# Editing a minibinder against a GIY-YIG domain-containing protein

The target was a GIY-YIG domain-containing protein from unclassified Candidatus Tectomicrobia.

Target sequence, possibly a single domain of the protein: MNRCTRVTFSGSSGADYQFEVYPLDSIFNDFAAVYMFTKRSEGADGQGRHTAVYIGESEELGARLSEQDVLKSAERYKFNCVCVYREDDEDLRAAAEADLRKRYKPKGNGRAHLLN

Starting binder: SLVEEAKKVRFQSEEEKLRWHRIAGAVLVEYMRAAGFSEEKVEEAAKLFEKVREYFLEMDSGEEFVEALRDFLEDFLPEAQQNEVLREFARAVQ

All structures and binding changes described here were predicted by a computational model rather than measured.

## Step 1: D60F/F76R

D60F/F76R underperformed in silico against the starting binder, which remained the parent sequence, the best design so far. The binder's loop residue D60 had formed a salt bridge with target K105, whereas phenylalanine could only rest against that lysine. In binder helix 4, F76 had touched target A112, but arginine found no steady partner. The binder also shifted, loosening helix 3 contacts with target K105 and L115. Either edit could have been responsible.

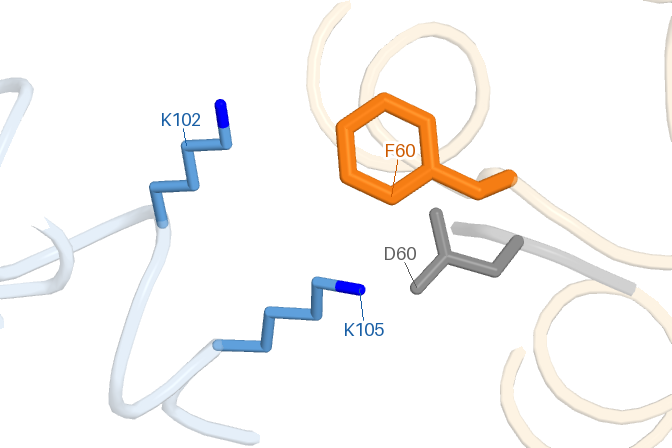
D60F beside target K102 and K105, with the old side chain in gray, the new one in orange and target residues in blue. Throughout, dashed lines are the polar contacts of just the one model drawn; a bond that most other predictions lack is treated as absent in the text.

## Step 2: L48M/E64D

L48M/E64D was predicted to be harmless, but offered no gain and was not kept. In binder helix 3, methionine 48 leaned on target A112 where leucine had touched L115. In helix 4, shortening E64 to aspartate removed its salt bridge with target K105, and binder Y55 lost its hydrogen bond to that lysine's backbone. Neither polar link seemed essential here.

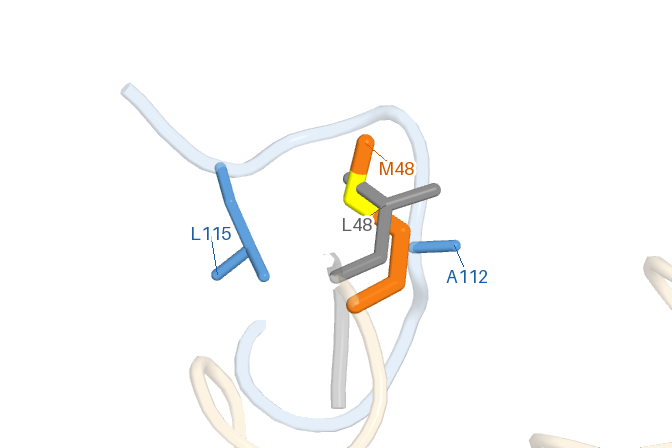
L48M with target A112 and L115.

## Step 3: D75F

With D75F alone, the modelled interface deteriorated. From binder helix 4, D75 had made salt bridges with target R76 and R111, plus hydrogen bonds to Y77 and the backbone of A112. Phenylalanine merely lay against target R76 and H113. Binder D71 traded its backbone hydrogen bond to target R111 for a salt bridge, apparently too little compensation for losing a carboxylate so well matched to its surroundings.

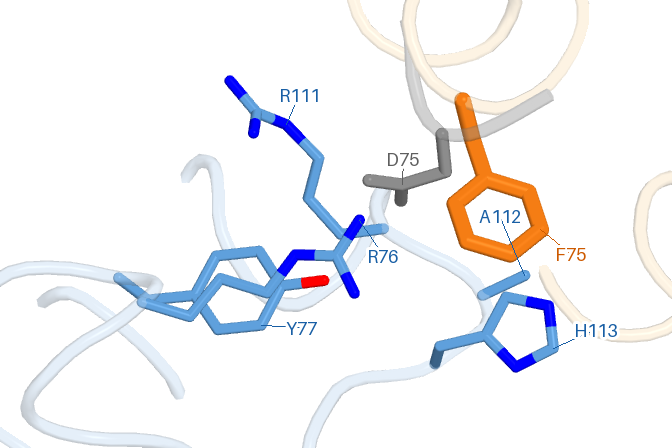
D75F among target R76, Y77, R111, A112 and H113.

## Step 4: D60Q/D71K

D60Q/D71K was predicted to be very harmful. The binder's neutral Q60 only grazed target K105, and the salt bridge from binder E64 to that lysine disappeared too. In helix 4, K71 preserved the aspartate's packing and backbone hydrogen bond with target R111. Removing two acids and adding a lysine probably suited this positively charged surface poorly, though the edits' separate effects were unknown.

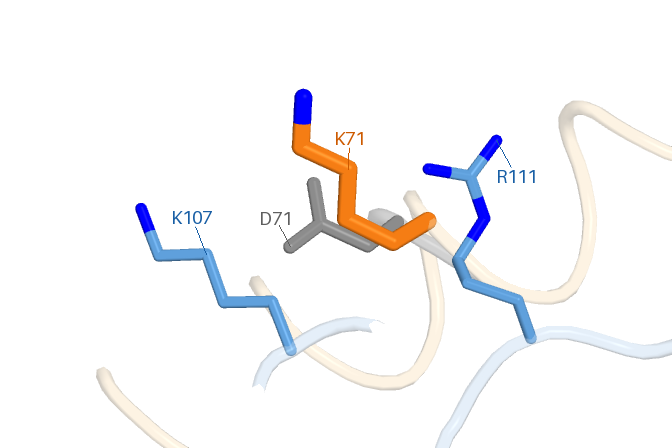
D71K near target K107 and R111.

## Step 5: V52S/R87E

The modelled interface held level with V52S/R87E, so the parent sequence stayed. V52, in binder helix 3, had nestled against target G110 and L115. The smaller serine just brushed L115, and binder Y55 lost its hydrogen bond to the target K105 backbone. Position 87, in helix 5, had no steady target contact with either charge. Some lost packing at 52 was evidently tolerable in this pairing.

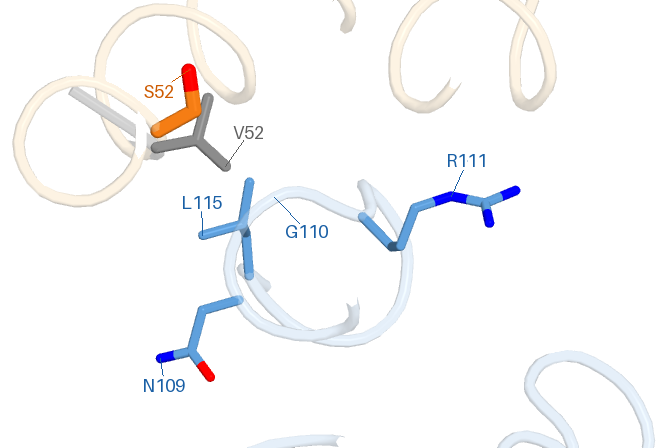
V52S beside target N109, G110, R111 and L115.

## Step 6: D60N/E74P

D60N/E74P underperformed the parent sequence by a wide margin in silico. The binder gave up the salt bridges from D60 to target K105 and from E74 to target R111. Neighbouring binder D75 also lost its hydrogen bond to target Y77 and its packing against A112. Proline lacks the backbone NH that a helix relies on, so it may have distorted helix 4, although D60N could have shared the blame.

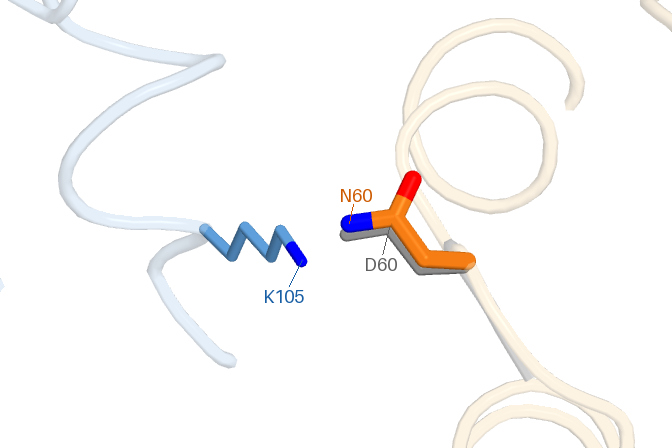
D60N next to target K105.

## Step 7: K51E/E74R

The two charge reversals of K51E/E74R were predicted to be harmless together, and were not carried forward. In binder helix 3, K51 had lain against target L115, while glutamate only skimmed N116. R74 hardly reached target R111, the glutamate's former partner. Binder F72 gained contact with target A112 as V52 lost L115. The salt bridge at 74 therefore looked dispensable.

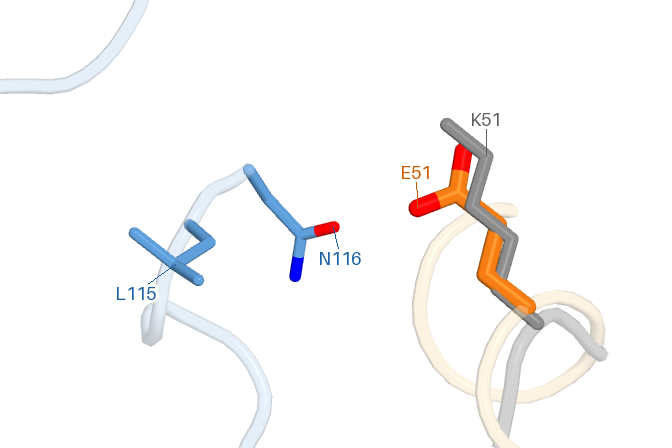
K51E with target L115 and N116.

## Step 8: E54N

E54N made no appreciable difference in silico and was set aside. Glutamate and asparagine at this helix 3 position both made only glancing contact with target R101, so there was probably little interaction to lose with the charge.

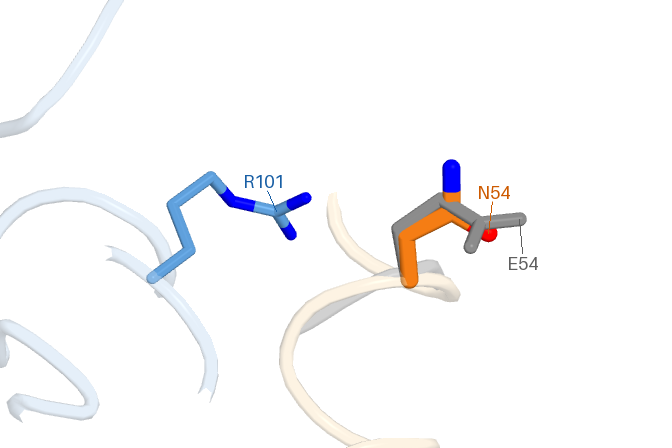
E54N near target R101.

## Step 9: W20R/E74S

W20R/E74S outperformed the starting binder in silico and became the parent sequence. Position 20, in binder helix 2, had no steady target contact before or after. S74 replaced the salt bridge to target R111 with a hydrogen bond, and binder F72 settled against target A112. A compact hydroxyl may have suited R111, but the F72 contact had also appeared without benefit in step 7, and an indirect effect of W20R could not be excluded.

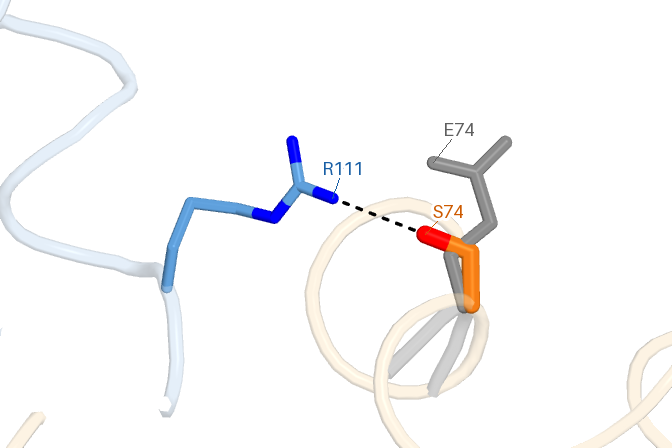
E74S beside target R111.

## Step 10: F72W

F72W was predicted to be harmful. In binder helix 4, phenylalanine had touched target A112, and tryptophan kept that contact while also reaching R111. The contacts did not explain the decline, though the larger ring may have fitted awkwardly between the two proteins.

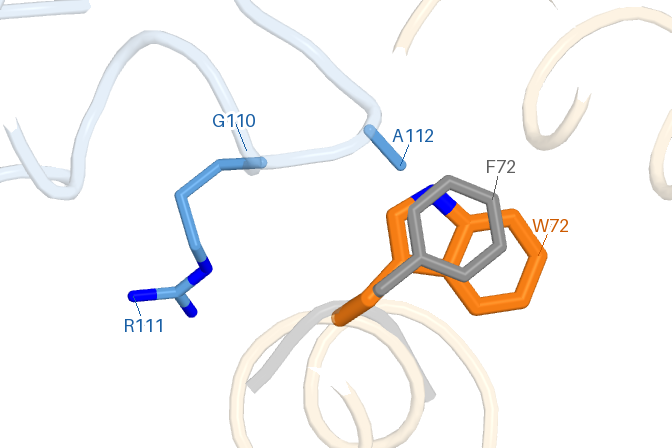
F72W with target G110, R111 and A112.

## Step 11: Y55M/F76Y

The modelled interface deteriorated sharply with Y55M/F76Y, and the binder could no longer be placed reliably. Y55, in binder helix 3, had spread across target K105, P106, K107, N109 and G110, hydrogen bonding to the K105 backbone. Methionine has neither its flat ring nor its hydroxyl, which made it the likelier culprit. However, F76Y simultaneously added a polar group to a binder residue facing target A112.

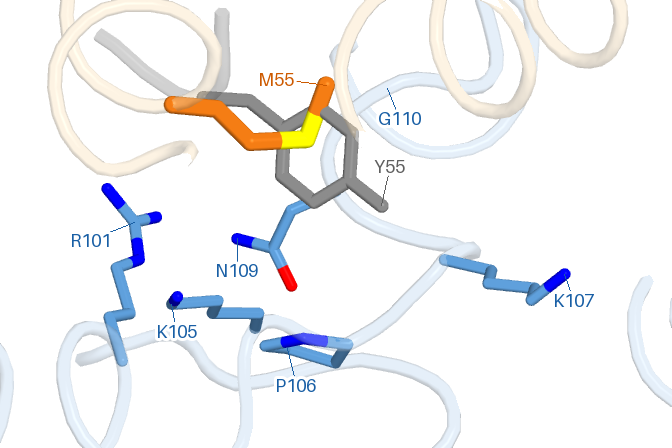
Y55M among target R101, K105, P106, K107, N109 and G110.

## Step 12: E54D/E58M

E54D/E58M was predicted to be helpful, and both helix 3 edits entered the parent sequence. Binder E54 had by then formed a salt bridge with target R101, which the shorter aspartate gave up. Where E58 had touched only R101, M58 lay against both R101 and K105 and made a backbone hydrogen bond with K105. Arginine and lysine have long hydrocarbon stems that could suit methionine, although neither edit was tested alone.

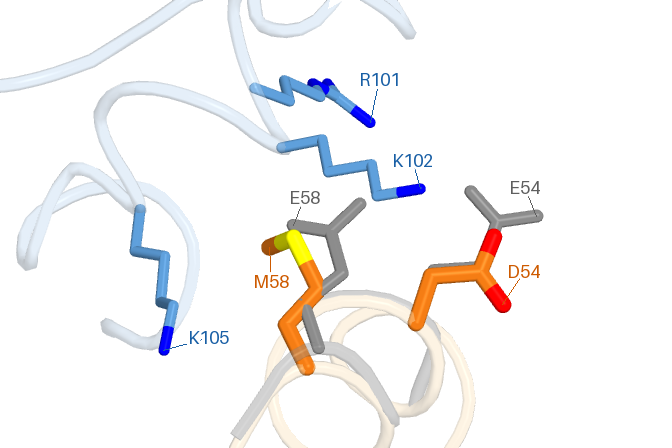
E58M and E54D near target R101, K102 and K105.

## Step 13: V52D/D75E

V52D/D75E underperformed severely in silico, leaving no dependable binding arrangement. The first edit put a charge where the binder's valine had met the nonpolar target residues G110 and L115. The second kept the charge at 75 but lengthened the side chain, potentially upsetting its network with target R76, Y77, R111, A112 and H113. Either change might have been enough.

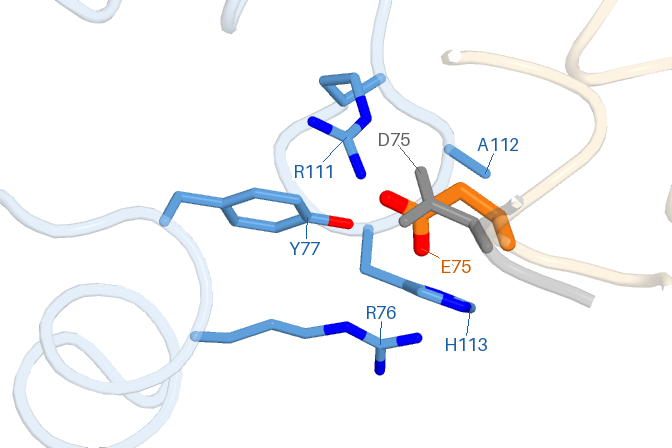
D75E, with the variant laid onto the earlier design's pose, among target R76, Y77, R111, A112 and H113.

## Step 14: E64R/D75I

E64R/D75I was also predicted to be very harmful, and where the binder sat became uncertain. Arginine put a positive charge where binder E64 had paired with target K105. Isoleucine could not reproduce the salt bridges from binder D75 to target R76 and R111. The result agreed with the cost of D75F, though repulsion at 64 may have added to it.

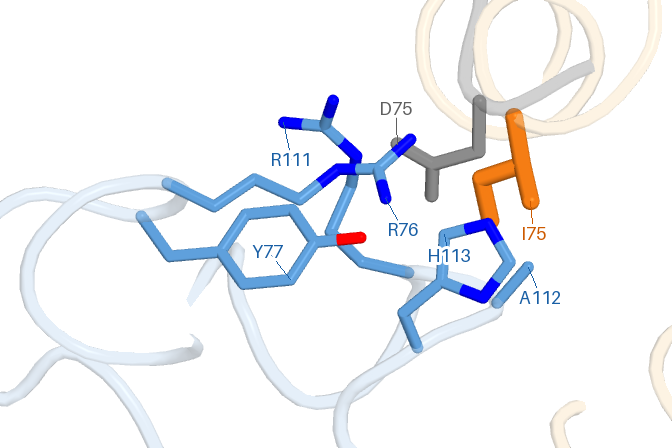
D75I, overlaid on the earlier design's pose, with target R76, Y77, R111, A112 and H113.

## Step 15: Y55Q/E64Q

Under Y55Q/E64Q, the modelled interface deteriorated drastically, with no trustworthy placement of the binder. Glutamine removed both the ring of binder Y55, which had covered much of the target stretch from K105 to G110, and the charge that paired binder E64 with K105. Since losing that salt bridge had been tolerated in step 2, suspicion fell mainly on the missing ring.

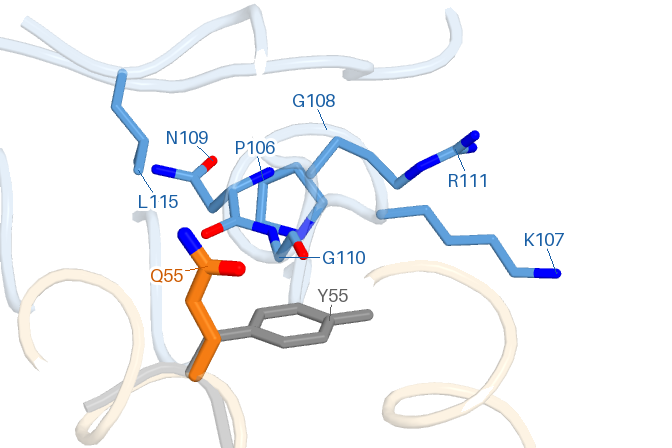
Y55Q, superposed on the earlier design's pose, with target P106, K107, G108, N109, G110, R111 and L115.

## Step 16: F76I

F76I outperformed the parent sequence in silico and replaced it. The binder's phenylalanine had rested on target A112, while isoleucine only brushed A112 and H113. This single edit earned the credit, but its lighter contacts did not account for the gain. Perhaps a smaller nonpolar side chain let helix 4 sit more comfortably, which would also fit the poorer showing of the pairs containing arginine or tyrosine here.

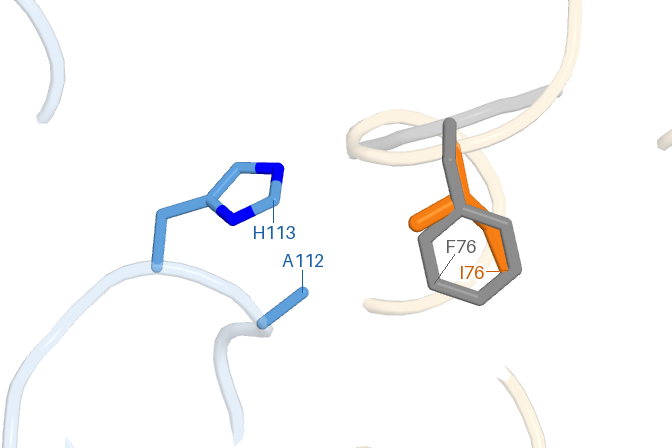
F76I beside target A112 and H113.

## Step 17: K51E/V52T

K51E/V52T was predicted to be strongly harmful. Binder K51 had been touching target N116, and V52 target G110. The binder moved, leaving E51 just grazing target K105 and T52 without a steady partner. K51E and a polar residue at 52 had each been tolerated in other pairings, so the damage may have depended on their combination or on the changed parent sequence.

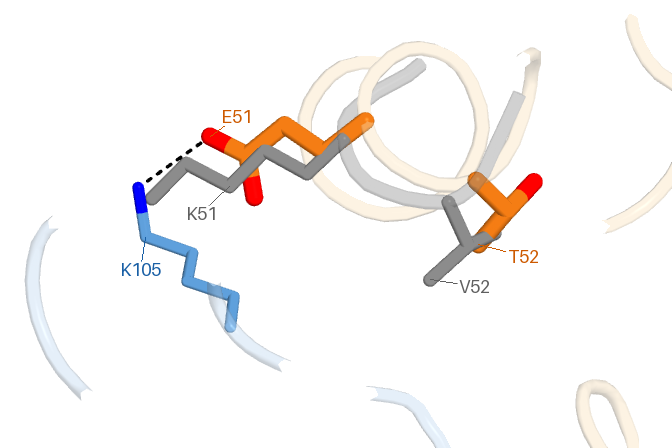
V52T and K51E near target K105, with the old binder laid onto the new pose.

## Step 18: V52L

The modelled interface deteriorated greatly with V52L alone, and the edit was dropped. Leucine kept valine's contact with target G110 and reached L115 as well, but binder L48 lost target A112 and binder Y55 lost target K107. The extra bulk may have propped helix 3 away from the target, a problem the smaller serine would not have posed.

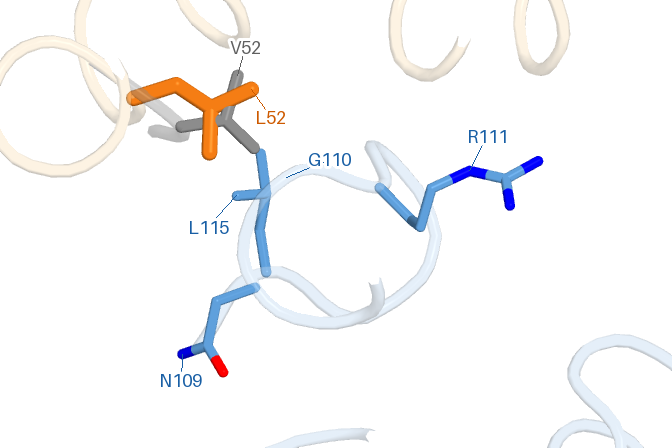
V52L with target N109, G110, R111 and L115.

## The final design

The best design came from step 16 and carried W20R/E54D/E58M/E74S/F76I. It far outperformed the starting binder in silico, with a confidently predicted interface.

Final binder: SLVEEAKKVRFQSEEEKLRRHRIAGAVLVEYMRAAGFSEEKVEEAAKLFEKVRDYFLMMDSGEEFVEALRDFLSDILPEAQQNEVLREFARAVQ

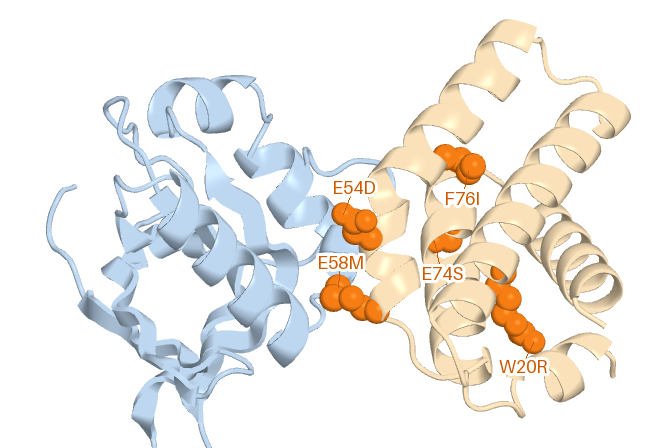
The whole final complex, with the target in pale blue, the binder in pale orange and the side chains that differ from the start as orange spheres.

## What this target wants from a binder

The predictions favored two main anchors on the binder: an aromatic Y55 across target K105, P106, K107, N109 and G110, and a short, acidic D75 beside target R76, Y77 and R111. Every design that replaced either fared worse, though only D75F isolated the effect.

Around them, binder D60 and E64 paired with target K105, E67 with K107, and D71 lay against R111. The predictions favored keeping this region acidic, with D60 losses faring poorly in every pairing, but not every salt bridge mattered. Designs with a nonpolar M58 against target R101 and K105, and a small, polar S74 at R111, came out ahead, each alongside another edit.

Near target G110 and A112, the predictions favored restraint in size: valine over leucine at binder position 52, phenylalanine over tryptophan at 72, and isoleucine over phenylalanine at 76. Besides that extra bulk, they suggested avoiding a charge at 52, proline at 74, and positive residues at 64 or 71, although those last warnings all rested on paired edits.